# Mutating a minibinder against a molybdopterin synthase subunit

The target is the molybdopterin synthase sulfur carrier subunit from Euwallacea.

Target sequence: MVVKVKLLLFARARELAGKSVDTLILPDALSCHNLLEIIVKQYSLQQIKSNILISVNQDLCHIEDHLSLSEGDEVAIIPPLSGG

Starting minibinder sequence: DEEELEEFIAYLEHVLRILQNAKSNEDKEKIIKRLAENFAEYEDSEDEAYQYMLEILAYVAEVVKNEDEEEIEEYFAYLIDELEEFIEELKEEQ

All structures and binding outcomes here are computer predictions, not measurements.

## Asn21Arg+Ile31Val

The binder variant Asn21Arg+Ile31Val is computed to be neutral, so the starting design remains the parent sequence. In helix 1, Asn21 hydrogen-bonds to the backbone of target Gln58, whereas arginine rests against Gln58 and forms a salt bridge with target Asp59. In helix 2, the shorter Val31 hardly reaches target Leu60, and binder His14 also loses contact with target Ile78. Gains and losses may cancel.

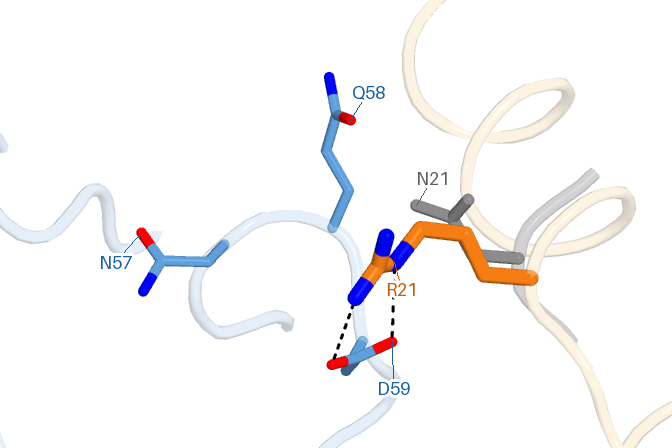
Asn21Arg, with the old side chain in gray, the new one in orange, and target Asn57, Gln58 and Asp59 in blue. Only one of the repeated predictions is pictured each time, with dashes for its possible hydrogen bonds; the description keeps to bonds found in a majority of the models.

## Tyr11Phe+Glu26Lys

Tyr11Phe+Glu26Lys leaves predicted binding about the same and is not kept. Tyr11, in helix 1, lies against target Phe10, Ile78 and Leu81 and hydrogen-bonds to the backbone of Pro79. Phenylalanine retains only the Phe10 and Ile78 contacts, suggesting that the ring matters more than the hydroxyl. Binder His14 again loses target Ile78, while position 26 in helix 2 makes no lasting contact with either side chain.

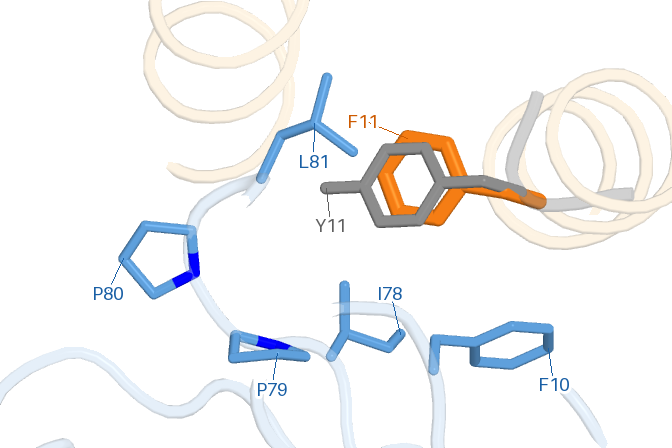
Tyr11Phe beside target Phe10, Ile78, Pro79 and Leu81.

## Ile31Phe

Ile31Phe is computed to be unfavorable. Ile31 sits against target Leu60 in the parent sequence, and a rigid aromatic ring may fit that space poorly. The variant cannot be placed reliably on the target, so its contacts are unknown.

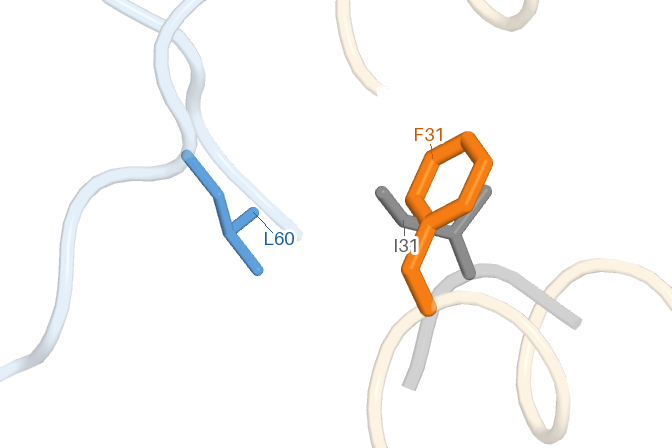
Ile31Phe next to target Leu60.

## Tyr11Asn

For Tyr11Asn, the prediction is unfavorable. No dependable bound structure emerges, but a short, polar asparagine probably cannot cover target Phe10 and Ile78 as both tyrosine and phenylalanine do. Tyr11 stays.

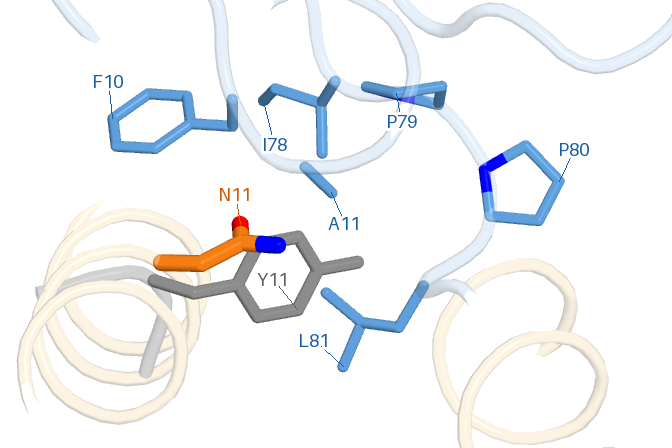
Tyr11Asn among target Phe10, Ile78, Pro79 and Leu81.

## Asn21Asp

Asn21Asp is computed to be unfavorable and is dropped. Aspartate lacks the amide that can donate a hydrogen bond to the backbone of target Gln58, and it would bring negative charge near target Asp59. That would fit the tolerance of arginine, a positively charged donor, although this variant's binding mode is uncertain.

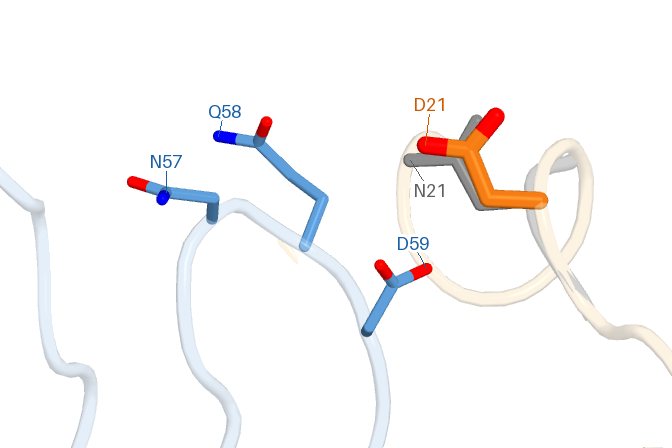
Asn21Asp with target Asn57, Gln58 and Asp59.

## Ile31Trp

The computed effect of Ile31Trp is unfavorable, and isoleucine stays. As with phenylalanine, there is no trustworthy model of the complex. Since valine is tolerated in a double mutant, the space beside target Leu60 seems to suit a modest aliphatic side chain better than a bulky ring.

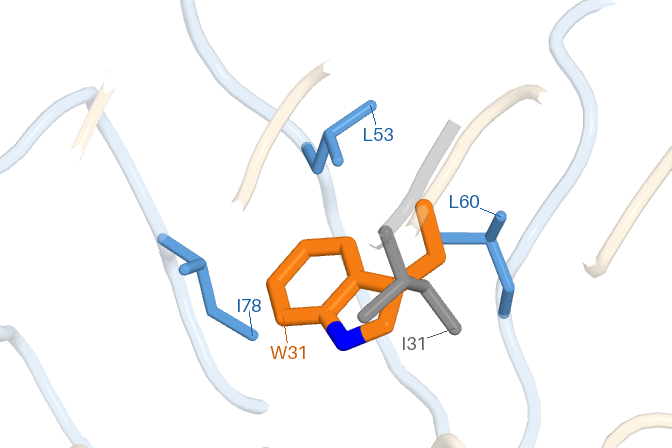
Ile31Trp near target Leu53, Leu60 and Ile78.

## Phe8Leu

Phe8Leu is computed to be strongly favorable, and this variant becomes the parent sequence. Phe8, in helix 1, leans on target Leu81, while the smaller leucine only grazes it. The contacts do not explain so large a gain. One possibility is that removing the ring lets the helix settle more comfortably against this target loop.

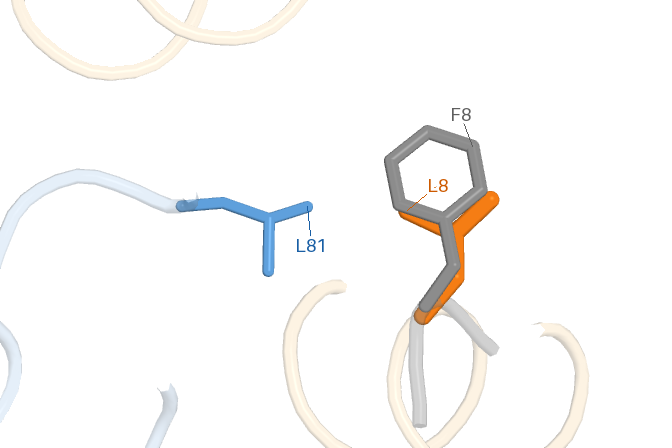
Phe8Leu beside target Leu81.

## Asp27Leu

Against the new parent sequence, Asp27Leu is computed to be strongly unfavorable. Asp27, in helix 2, touches target Leu60 and His62 and hydrogen-bonds to the histidine. A leucine side chain cannot make that bond, but without a reliable bound structure the cause of the drop remains open.

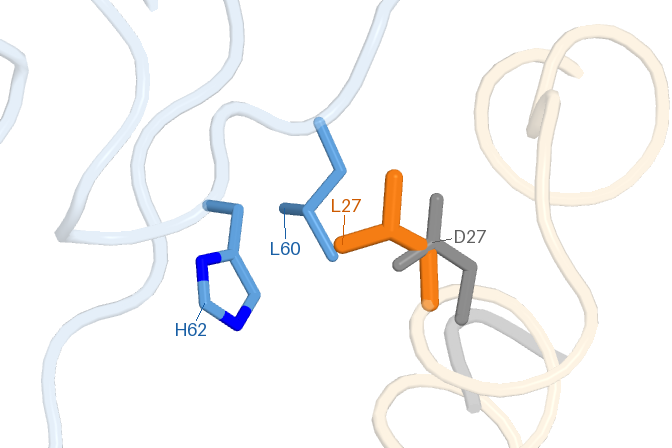
Asp27Leu with target Leu60 and His62.

## His14Met

His14Met gives a favorable prediction and is carried forward. His14, in helix 1, contacts target Phe10 and Ala76 and hydrogen-bonds to Ser55. Methionine gives up the bond, keeps both nonpolar contacts and adds target Ile78. Its flexible, hydrophobic side chain probably matches this patch on the target's strands better than a polar ring does.

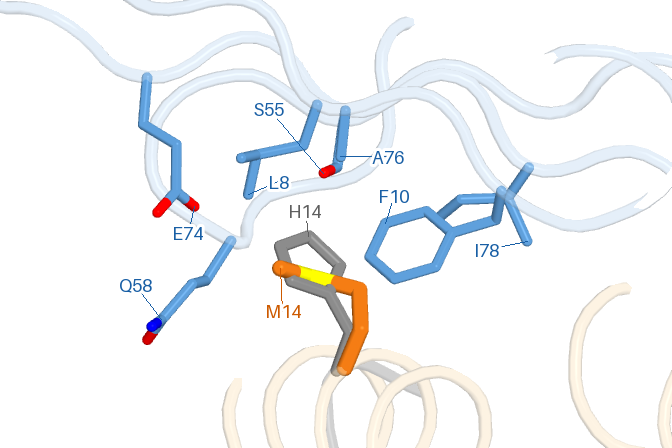
His14Met among target Phe10, Ser55, Ala76 and Ile78.

## Tyr42Lys

Tyr42Lys is computed to be neutral, leaving the parent sequence unchanged. Neither residue at this helix 2 position keeps a contact with the target, which is probably why such different chemistry matters so little.

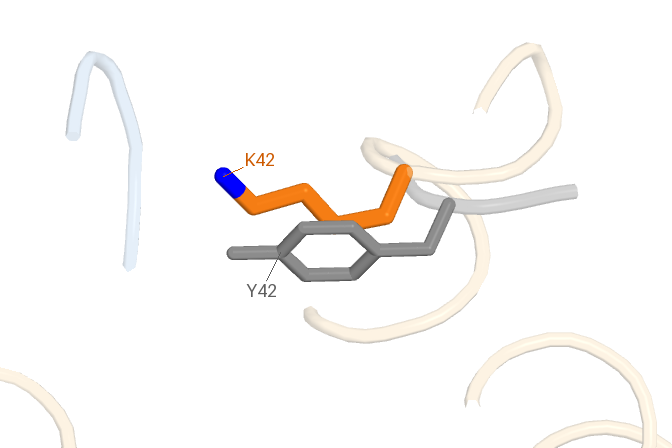
Tyr42Lys, with no target residue near enough to show.

## Met14His+Lys30Arg

Together, Met14His+Lys30Arg are computed to be unfavorable, and neither is kept. His14 regains its bond to target Ser55 while touching Phe10, Ala76 and Ile78. In helix 2, Lys30 rests on target Leu60, whereas arginine only brushes Leu53, Leu60, Cys61 and His62. Binder Glu7 also stops packing against target Arg14. Undoing His14Met plausibly accounts for some of the loss, and the share due to Arg30 is unknown.

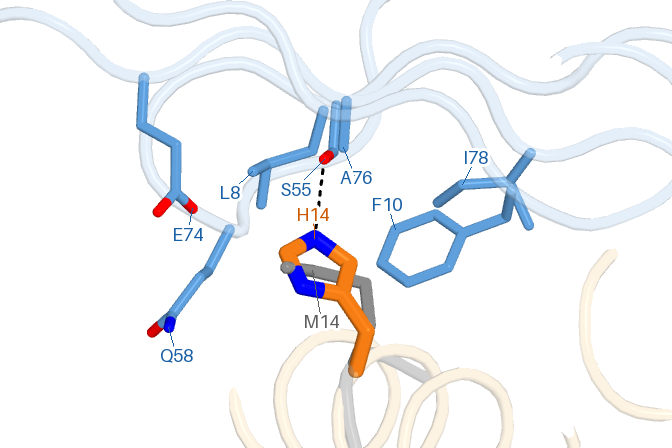
Met14His among target Phe10, Ser55, Ala76 and Ile78.

## Lys30Tyr

The prediction for Lys30Tyr is unfavorable, so lysine stays. Tyrosine keeps the contact with target Leu60 and adds Leu53. Elsewhere, however, packing is lost between binder Glu7 and target Arg14, and between binder Arg34 and target Pro80. The local gain may come at the expense of the wider fit.

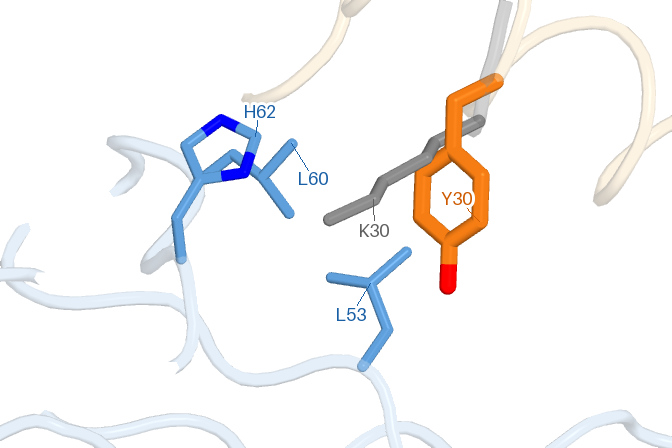
Lys30Tyr near target Leu53, Leu60 and His62.

## Asp27Ile

Asp27Ile is computed to be neutral and is not adopted. Isoleucine lies against target Leu60 and His62 without aspartate's hydrogen bond to the latter. That bond therefore seems dispensable here, and its loss alone is unlikely to explain Asp27Leu. Side-chain shape may matter, but the two variants also have different parent sequences.

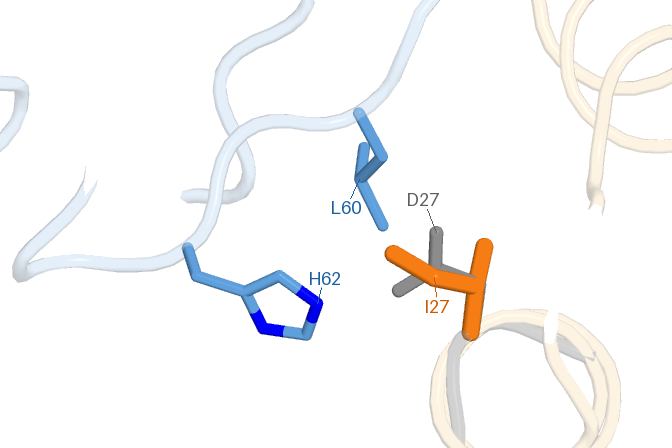
Asp27Ile with target Leu60 and His62.

## Arg17Lys+Asn38Leu

Arg17Lys+Asn38Leu is computed to be favorable, and both mutations join the parent sequence. In helix 1, Lys17 contacts target Gln58 as arginine does. In helix 2, Leu38 loses asparagine's hydrogen bond to the backbone of target Leu81 but stays against that residue, making a nonpolar pair that may be the better match.

Binder Tyr11 gains packing with target Pro79, and binder Glu7 reaches target Leu81 while approaching the like charge of target Glu15. Neither mutation is tested alone, so the credit cannot be divided.

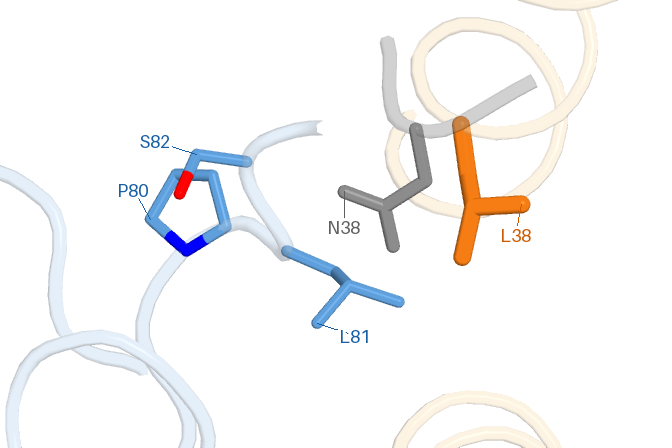
Asn38Leu beside target Pro80, Leu81 and Ser82.

## Lys28Arg+Glu41Pro

Lys28Arg+Glu41Pro, both in helix 2, has an unfavorable computed effect and is discarded. Position 28 has no stable target contact before or after. Glu41 hydrogen-bonds to the backbone of target Gly83, and proline loses that bond and may distort the helix.

The binder also shifts on the target. Its Leu8, Lys23 and Lys30 gain contacts with target Leu81, Asp59 and His62, respectively, while its Glu7 leaves target Glu15 and Leu81 and its Ile18 leaves target Leu60. Proline is a plausible cause, though its effect is not isolated.

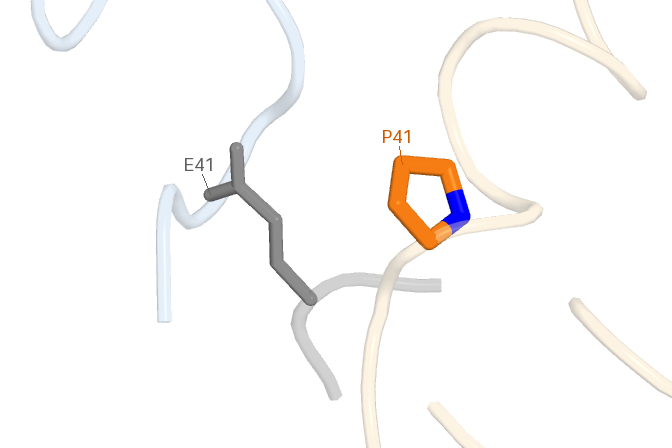
Glu41Pro, with the old binder laid onto the new pose and no target residue near enough to show.

## Arg34Lys

Arg34Lys is computed to be strongly unfavorable, and arginine is retained. From helix 2, Arg34 hydrogen-bonds to the backbones of target Asn51, Ile78 and Pro79 and lies against Leu53 and Pro80. Lysine holds only Asn51 and Leu53. Binder Tyr11 also loses target Pro80 and binder Glu41 loses target Gly83, although binder Leu8 gains target Leu81. Charge alone appears insufficient: arginine's broad guanidinium group can bridge backbone carbonyls that a single amine probably cannot span.

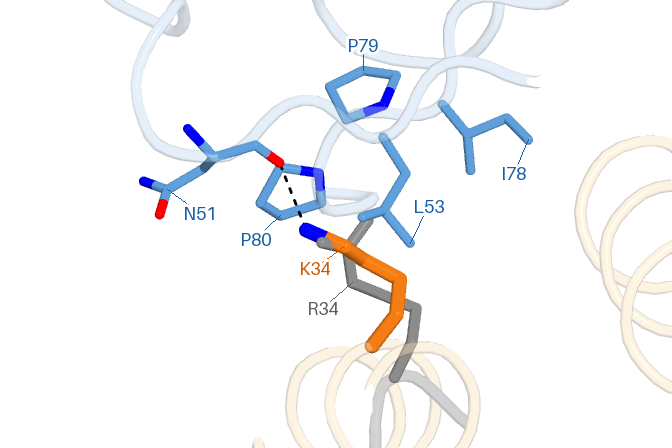
Arg34Lys among target Asn51, Leu53, Ile78, Pro79 and Pro80.

## The resulting design and what the target wants

The best design carries Phe8Leu+His14Met+Arg17Lys+Asn38Leu. Its binding is computed to be far more favorable than that of the starting design, and its interface is predicted with confidence.

Final sequence: DEEELEELIAYLEMVLKILQNAKSNEDKEKIIKRLAELFAEYEDSEDEAYQYMLEILAYVAEVVKNEDEEEIEEYFAYLIDELEEFIEELKEEQ

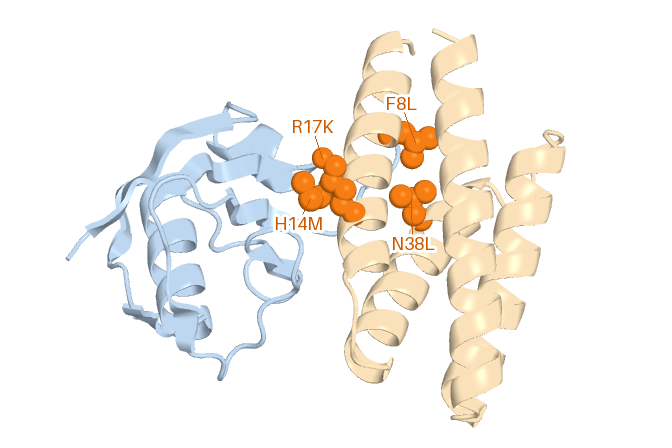
The final complex, with the target in pale blue, the binder in pale orange and the mutated side chains as orange spheres.

The predictions favor a binder that covers the target's nonpolar surface at Phe10, Ala76, Ile78 and Leu81. That means an aromatic ring at binder position 11, methionine over histidine at 14, and leucine over phenylalanine at 8. Leu38 is favored together with Lys17. The clearest polar requirement is arginine at 34, which links separate stretches of target backbone.

Around target Gln58, Leu60 and His62, the modelled interface relies on binder Ile18, a hydrogen-bond donor at 21, a modest aliphatic residue at 31, and aspartate at 27, where isoleucine is also tolerated. Binder positions 26 and 42 appear permissive.

The predictions argue against asparagine at 11, aspartate at 21, leucine at 27, tyrosine at 30, aromatic rings at 31, lysine at 34 and, less certainly, proline at 41. They seem to reward overall fit, since both a hydrogen bond and a bulky contact can be given up with a predicted gain.